The target was a protein annotated as a helix-turn-helix DNA-binding domain protein. Its binding site lay mainly along two helices and the loop joining them, with nonpolar side chains down the middle and charged ones along the edges.

Target sequence: MTPTEELFMEALSARARLGEPWWTYEANATNTRVAKSLESQGLITMLSAQVERTFRAALTPRGKAEWLTEGYTPPILNEARALLMVAADSLHDTAEGLGQWDDATEYVEYANDMVRHSLHAVLGRPDLIPGRYRDKAARVLERERMEGRI

The starting design was a three-helix minibinder of 64 residues: SELIDKIVETLRKMGNTKDKEELKKLKYEMASLLYEFVYQANDEEVIELLFSLAKEIKKYEKRR

Predicted starting complex, target first:
């Protein structure tokens, strides 16, 4: 694999780690040659694009297996884990009497919101998660990092 | 997985209980299960849990 091919794969993999299933490239000679080479290696699939003189590329299952190793957790899945912990913290606090969540109806609505927001993170739609919950998730991630649990 | 099944069952119990003391116990149990899950689960298990919980919550919302 050439250094230019490695850079192409790194950029596409970084976009995939952020939940982007494909990325758009300028269809210049270098990008086109590199993408065709990586496609012939079975690492990417070239896709048509709506914009003139561009193409899209996505990782194949093999490309994902080789470049998105299991030791890497996408930031979106980390946010989903954090949102589950936000729910756990709230359950603990309301059981301790520290919150206002004593009604089963209110709990189900809160649990639905947290599960829905975590699912949006997993599905690559962080734009559908209210900013206050993203902020809560970020604080939980920082707490867990500082305490050495992640 | 067995932990996912426990989490889904605990959510179902929480949605069906009217006893505040039972609900308090279930809140502690659920929090403990969620912490345990997050610390050990791989990416596929996280996805599986979220779809399982969404399905259970949707059933509960239709009943209410």
């Amino acid at each position: 694999m050439t250094p230019t091919e490695e850079l192409f794969m790194e950029a596409l993999s970084a976009r995939a780690r952020l939940g982007e299933p494909w990325w758009t490239y300028e269809a210049n000679a270098t990008n086109t040659r590199v993408a065709k080479s990586l496609e012939s290696q079975g690492l990417i699939t070239m896709l048509s694009a709506q914009v003139e003189r561009t193409f899209r590329a996505a990782l194949t299952p093999r490309g994902k297996a080789e470049w998105l190793t299991e030791g890497y957790t996408p930031p979106i899945l980390n946010e989903a884990r954090a949102l589950l912990m936000v729910a756990a913290d709230s359950l603990h606090d309301t059981a301790e009497g520290l919150g206002q969540w004593d009604d089963a109806t209110e709990y189900v609505e809160y649990a639905n919101d947290m599960v829905r927001h975590s699912l949006h993170a997993v599905l690559g739609r962080p734009d559908l998660i209210p900013g206050r919950y993203r902020d809560k998730a970020a604080r939980v991630l920082e707490r867990e990092r500082m305490e050495g649990r992640i | 997985s067995e932990l996912i099944d426990k989490i889904v069952e605990t959510l179902r119990k929480m949605g069906n209980t009217k006893d505040k003391e039972e609900l308090k116990k279930l809140k502690y149990e659920m929090a403990s299960l969620l912490y345990e899950f997050v610390y050990q689960a791989n990416d596929e298990e996280v996805i599986e849990l979220l779809f399982s919980l969404a399905k259970e919550i949707k059933k509960y919302e239709k009943r209410r």

All structures and effects on binding described here were predicted by computation, and none was measured. The binder met the target chiefly through its second and third helices. Each trial applied script-chosen mutations to the baseline, the best design up to that point. Mutated residues always belonged to the binder, and residues numbered above 64 always to the target.

Trial 1 combined Y35→L and N42→L. In helix 2, Y35 had rested on target M85 and A88 and hydrogen-bonded to D89, while loop residue N42 only grazed R81. The variant came out far behind in the prediction and could not be placed reliably on the target. Leucine cannot hydrogen-bond through its side chain, so leaving D89 without a partner may have contributed.

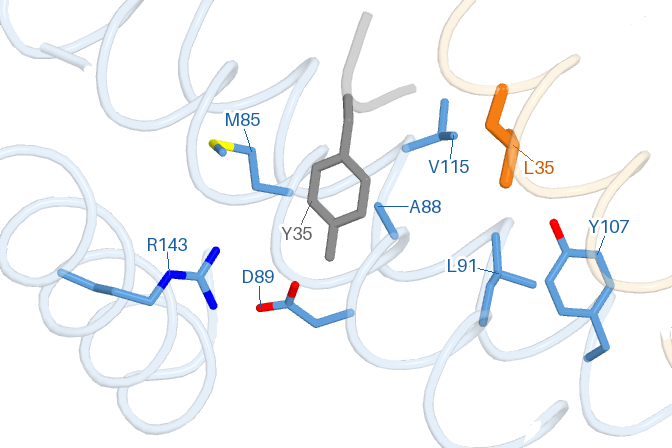
Y35→L near target M85, A88 and D89, overlaid on the baseline pose, with the old side chain gray, the new one orange and target residues blue. The close-ups each come from a single predicted structure, whose polar contacts are dashed; the text counts only contacts that most of the models share.

Trial 2 introduced Y28→F, F37→I and D43→W. Y28 had lain against target H92 and A95 and hydrogen-bonded to E96, F37 had no steady partner, and D43 had touched L77 and formed a salt bridge with R81. This design was expected to be a much weaker binder. No dependable binding mode emerged, although exchanging the salt bridge for a bulky indole was a plausible cause.

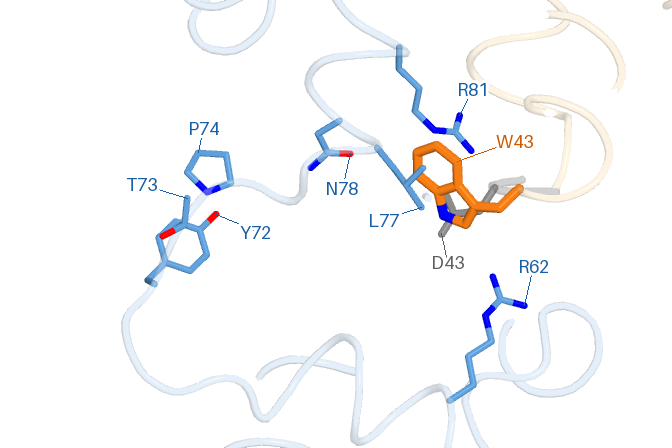
D43→W beside target P74, L77 and R81.

Trial 3 altered the binder's C-terminal end with Y60→F and R64→T. Y60 had contacted target V108, and R64 had hydrogen-bonded to T105. The prediction put the variant about level with the baseline, which was kept. F60 still reached V108, whereas T64 made no lasting contact, suggesting that neither the tyrosine hydroxyl nor the bond to T105 mattered much.

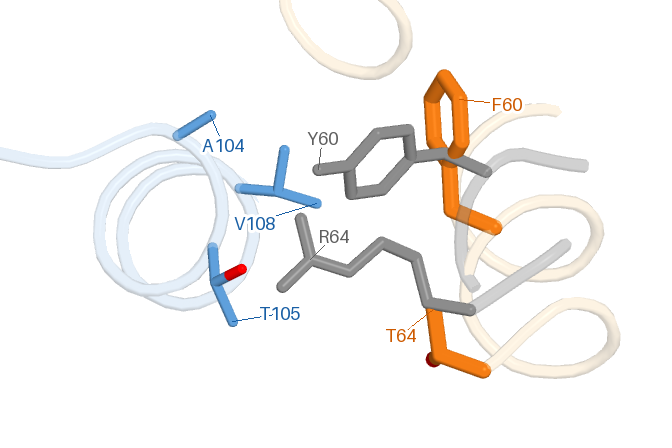
Y60→F and R64→T with target A104, T105 and V108.

Trial 4 brought together Y28→F, Y35→R and E61→R, at positions that had hydrogen-bonded to target E96, D89 and N112, respectively. The variant came out ahead in the prediction and became the baseline. F28 lost its hydrogen bond but stayed against H92, A95 and E96. R35 retained the packing on M85 and A88 and formed a salt bridge with D89, while R61 paired with E109 and lay against N112. Matching the site's acidic edges with arginines probably helped, though no mutation was tested alone.

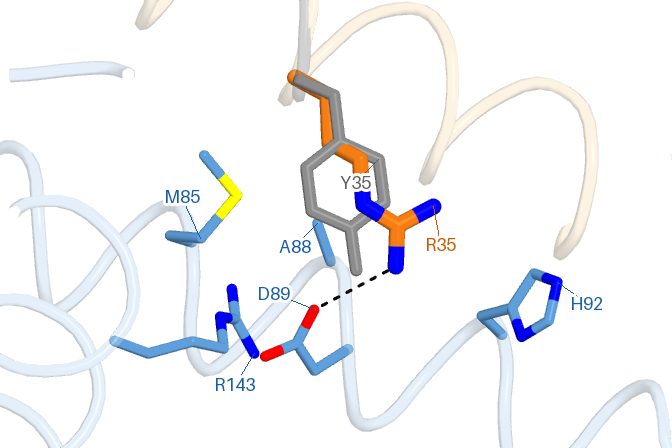
Y35→R among target M85, A88 and D89.

Trial 5 made L23→S, K27→E and I57→L. L23 had brushed target D102 and A104, and I57 had contacted A111, N112 and V115. K27 had lain among L91, T94, A95 and Y107, hydrogen-bonding to T94 and the W101 backbone. A much weaker binder was expected. S23 had no steady contact, E27 kept only Y107, L57 lost A111, and binder R61 no longer paired with E109. A carboxylate at position 27 probably suited its largely nonpolar surroundings poorly.

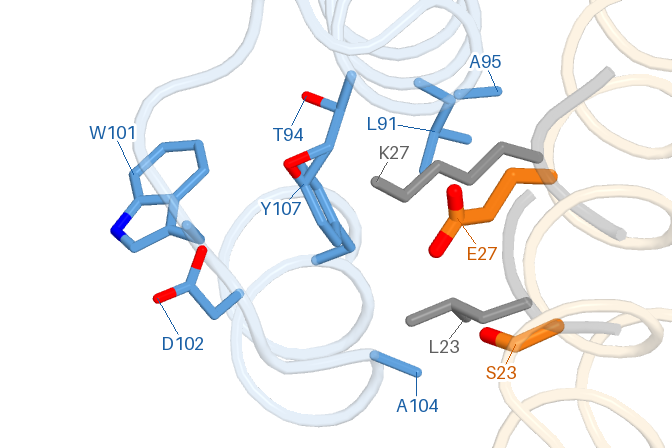
K27→E and L23→S near target L91, T94, A104 and Y107.

Trial 6 changed helix 2 through F28→H, V38→Q and Y39→D. F28 had covered target H92, A95 and E96, V38 had nestled against R81, L84 and M85, and Y39 had hydrogen-bonded to E144 and R149. The design fell far behind in the prediction, with no reliable placement. Likely liabilities were a polar amide beside L84 and M85 and a negative charge near E144.

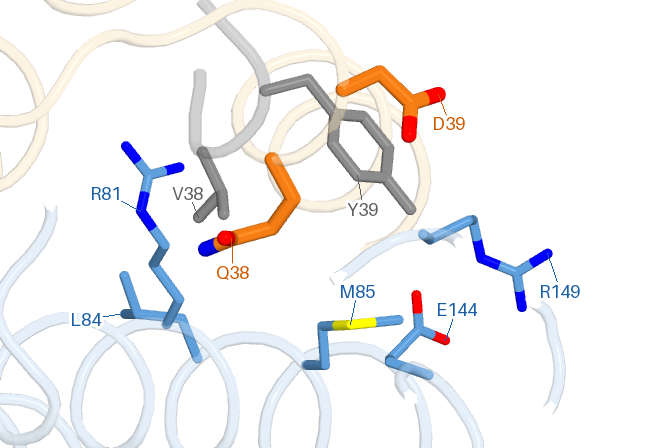
V38→Q and Y39→D with target R81, L84, M85, E144 and R149.

Trial 7 paired M14→I, at a helix 1 position touching target Y107, with V38→M, facing R81, L84 and M85. The variant was expected to be a weaker binder. Both new residues kept the old partners, while binder R35 lost contact with A88 and binder Y60 gained a hydrogen bond to T105. These small shifts did not clearly explain the result.

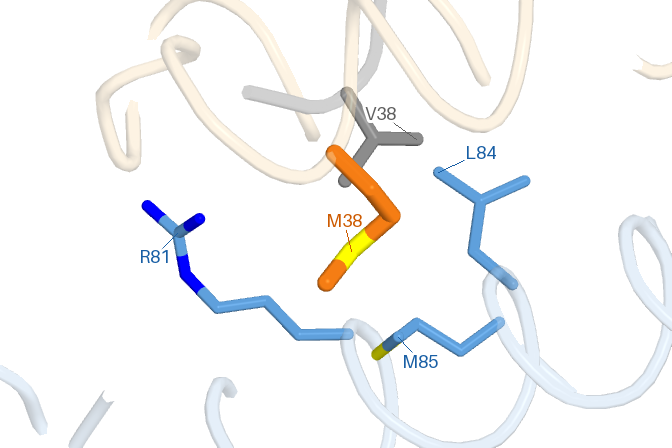
V38→M against target R81, L84 and M85.

Trial 8 placed I47→V and L50→M in helix 3, where I47 had touched target V122 and L50 had touched S118 and L119. It came out behind in the prediction. Yet those contacts persisted, M50 also reached L84 and V122, and binder L49 and R64 gained contacts with L84 and E109, respectively. The broader interface offered no explanation for the decline.

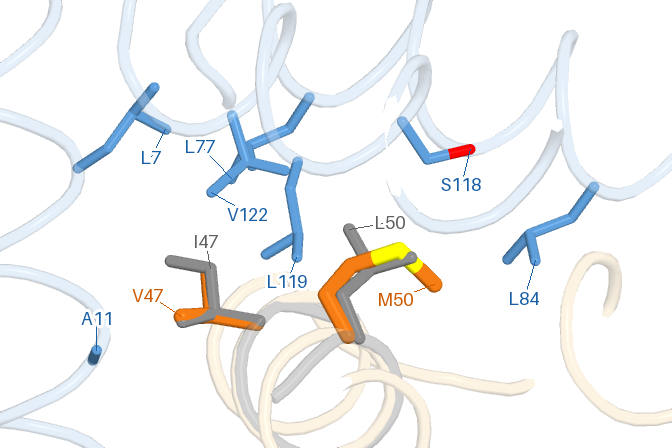
L50→M and I47→V near target L84, S118, L119 and V122, with the old binder overlaid on the new pose.

Trial 9 comprised K27→Y, A31→I and L49→F. K27 had hydrogen-bonded to target T94 and the W101 backbone, A31 had sat against A88 and H92, and L49 had scarcely reached L84. The result was expected to be a far weaker binder, and its position on the target was uncertain. All the replacements added bulk, and a branched isoleucine at position 31 may have held the helices apart.

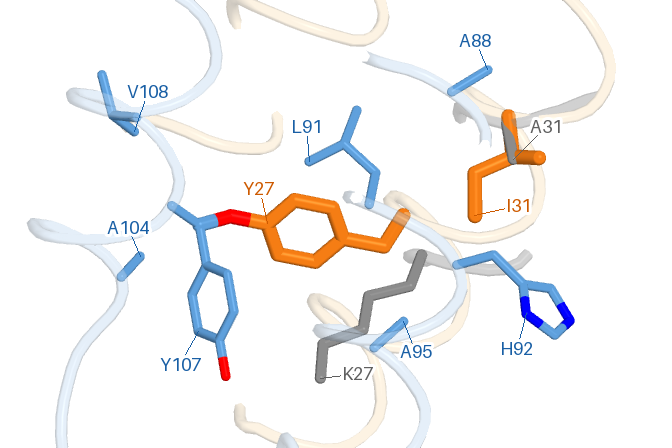
K27→Y and A31→I near target A88, L91, H92 and Y107.

Trial 10 tested F37→Y and D43→F. In this baseline F37 leaned on target L84, and D43 still touched L77 and paired with R81. The variant finished far behind in the prediction and lacked a credible docked arrangement. As in trial 2, an aromatic ring could not replace the charge facing R81, though the added hydroxyl near L84 might also have been costly.

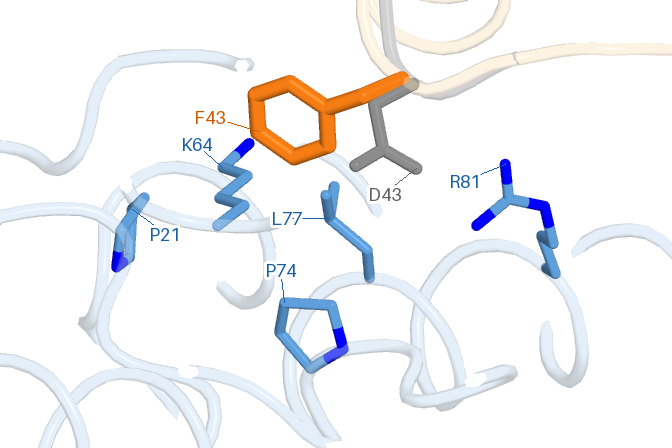
D43→F near target P74, L77 and R81, overlaid on the baseline pose.

Trial 11 introduced K24→E, L34→V and D43→E. The original residues had met target A95, A88, and both L77 and R81, respectively. This design was expected to be a much weaker binder. E24 only skimmed T94 and A95, V34 touched L84 and A88, and E43 kept L77 without the salt bridge. Binder K27 and R35 also lost contact with L91 and A88, respectively. Pairing with R81 may therefore have depended on aspartate's length as well as its charge.

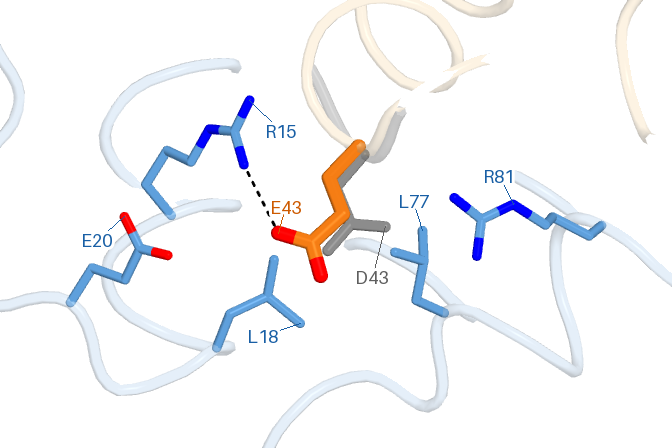
D43→E near target L18, L77 and R81, with the old binder overlaid on the new pose.

Trial 12 combined A31→I, L34→E and L50→F. A31 had faced target A88 and H92, L34 had also touched A88, and L50 had rested on S118 and L119. The prediction left the variant far behind, without a trustworthy pose. Crowding at positions 31 and 50, or burial of a charge at 34, could each have disrupted the middle of the interface.

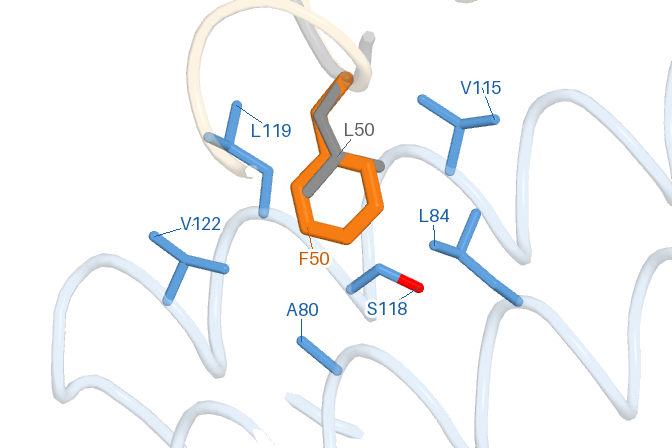
L50→F among target L84, S118, L119 and V122.

Trial 13 made A41→V, D43→K and I57→T. The A41 backbone and D43 side chain had both engaged target R81, and I57 had contacted A111, N112 and V115. A far weaker binder was expected, and no well-defined complex was obtained. Lysine would plausibly repel R81, while threonine offered less nonpolar surface to V115.

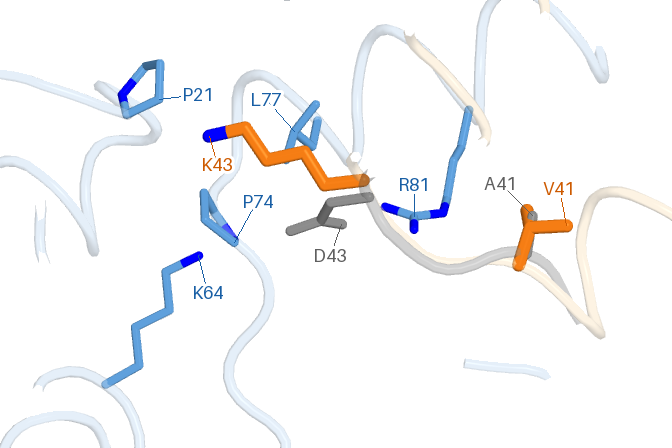
D43→K and A41→V near target L77 and R81, overlaid on the baseline pose.

Trial 14 involved R35→L, Y39→H and L49→I. R35 had paired with target D89, Y39 had hydrogen-bonded to E144 and R149, and L49 had grazed L84. The design came out far behind in the prediction. L35 kept M85 and A88 but lost the salt bridge, H39 bonded to E144 while merely touching R149, and I49 remained peripheral. Together with trial 1, this suggested that nonpolar packing alone was insufficient at position 35.

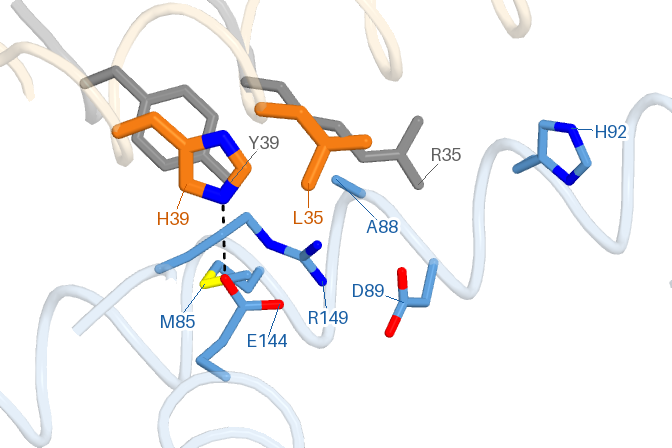
Y39→H and R35→L with target M85, D89, E144 and R149.

Trial 15 tested K24→L, K27→Y and R61→I. K24 had touched target A95, K27 had packed and hydrogen-bonded around T94, and R61 had engaged E109 and N112. The variant was expected to be a weaker binder. L24 retained A95, but Y27 barely reached L91, A95 and A104, and I61 had no steady partner. Poorer packing at 27 and the missing salt bridge were both plausible causes.

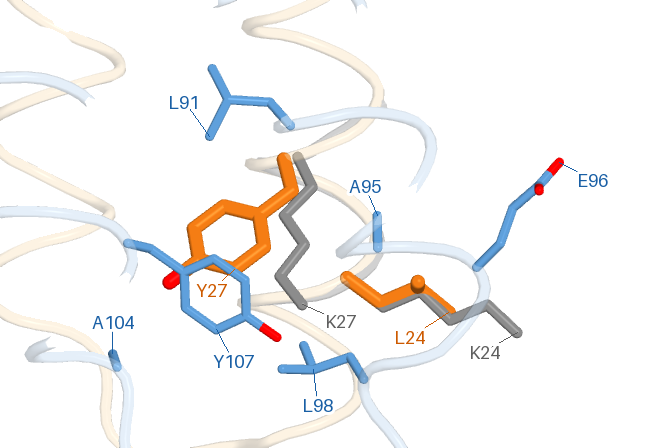
K27→Y and K24→L near target L91, A95 and A104, with the old binder overlaid on the new pose.

Trial 16 paired K27→I with A54→N. K27 had contacted target L91, T94, A95, W101 and Y107, whereas A54 in helix 3 had hardly reached V115 and L119. The variant came out far ahead in the prediction, and both mutations were carried forward. I27 packed against L91, A95 and Y107, and N54 hydrogen-bonded to R116 while resting on L119. Among other shifts, binder K20 gained a hydrogen bond to the D102 backbone, although binder Y39 lost its bond to R149 and binder I57 left A111 and V115. Isoleucine may have avoided the cost of burying a charge while asparagine added a polar anchor, but their contributions were not separated.

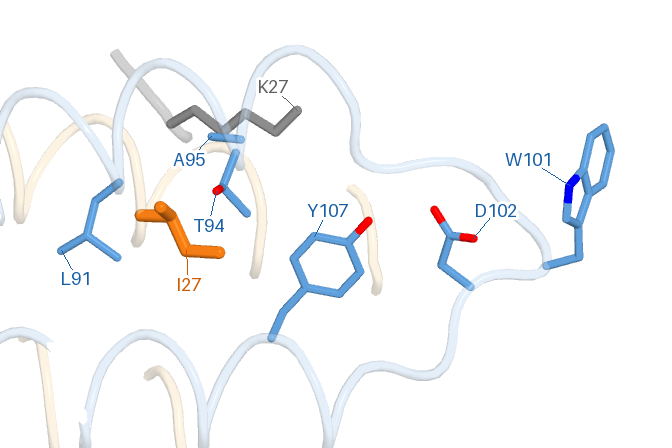
K27→I among target L91, T94, A95 and Y107.

Trial 17 introduced D5→R, L23→Y and A31→S. D5 had no steady target contact, L23 now lay against L98, A104 and V108, and A31 faced A88 and H92. This design was expected to be a weaker binder. R5 stayed unengaged, Y23 lost L98, and S31 hydrogen-bonded to the A88 backbone. Elsewhere, binder N54 lost its bond to R116. The larger ring at position 23 may have shifted the binder on the site.

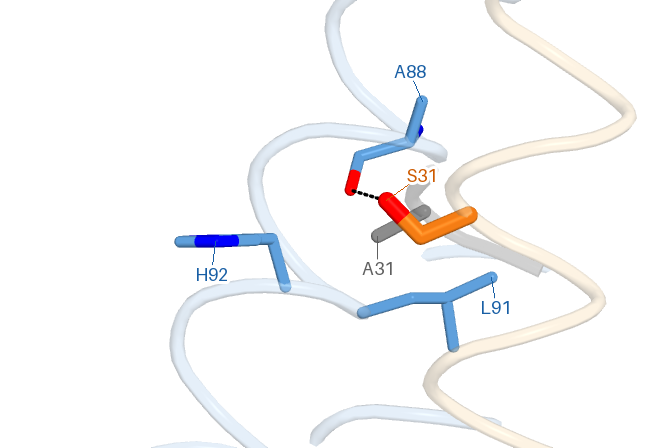
A31→S beside target A88, L91 and H92.

Trial 18 combined K24→R, where lysine had touched target A95 and L98, with A31→S, opposite A88 and H92. The prediction was essentially unchanged, and the baseline was retained. Both residues kept their packing and added hydrogen bonds to the target backbone, R24 at A95 and L98 and S31 at A88. These bonds may simply have repaid the cost of displacing water. Serine thus seemed tolerated, pointing to the other mutations as the likelier problem in trial 17.

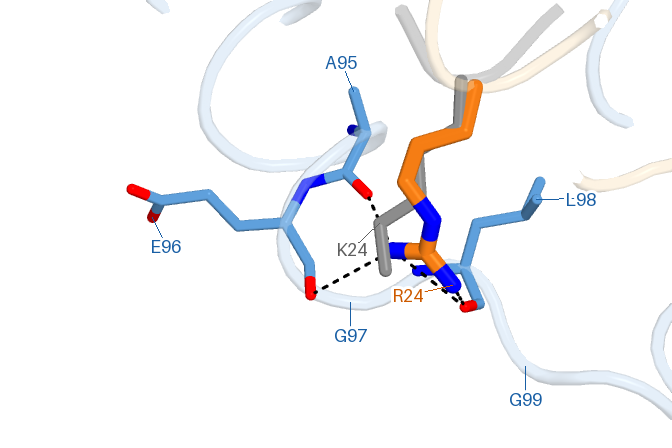
K24→R beside target A95, E96 and L98.

The best design overall came from trial 16. It carried K27→I, Y28→F, Y35→R, A54→N and E61→R, and was expected to be a much stronger binder than the starting design.

Final sequence: SELIDKIVETLRKMGNTKDKEELKKLIFEMASLLREFVYQANDEEVIELLFSLNKEIKKYRKRR

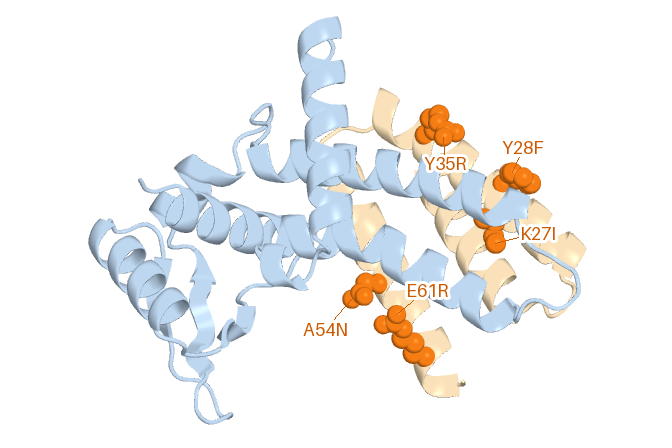
The final complex, with the target pale blue, the binder pale orange and side chains differing from the start shown as orange spheres.

The predictions favored a closely fitted nonpolar center bordered by complementary polar groups, although grouped mutations left each individual preference an inference. On binder helix 2, this meant isoleucine at 27 against target L91, A95 and Y107, an aromatic ring at 28 over H92, a small residue at 31 opposite A88, and valine at 38 against L84 and M85. On helix 3, I47 and L50 were preferred to the alternatives tried. Around this center, the favored partners were arginine at 35 for target D89, tyrosine at 39 for E144, aspartate at 43 for R81, asparagine at 54 for R116, and arginine at 61 for E109 and D113. Binder positions 60 and 64 appeared more permissive.

The predictions disfavored every design that replaced binder D43, even with glutamate, and those with leucine at 35, tyrosine at 27, isoleucine at 31, or longer or bulkier side chains at 38 and 50. They likewise argued against acidic residues at 24, 27, 34 or 39, where the facing target surface was largely nonpolar or already carried negative charge.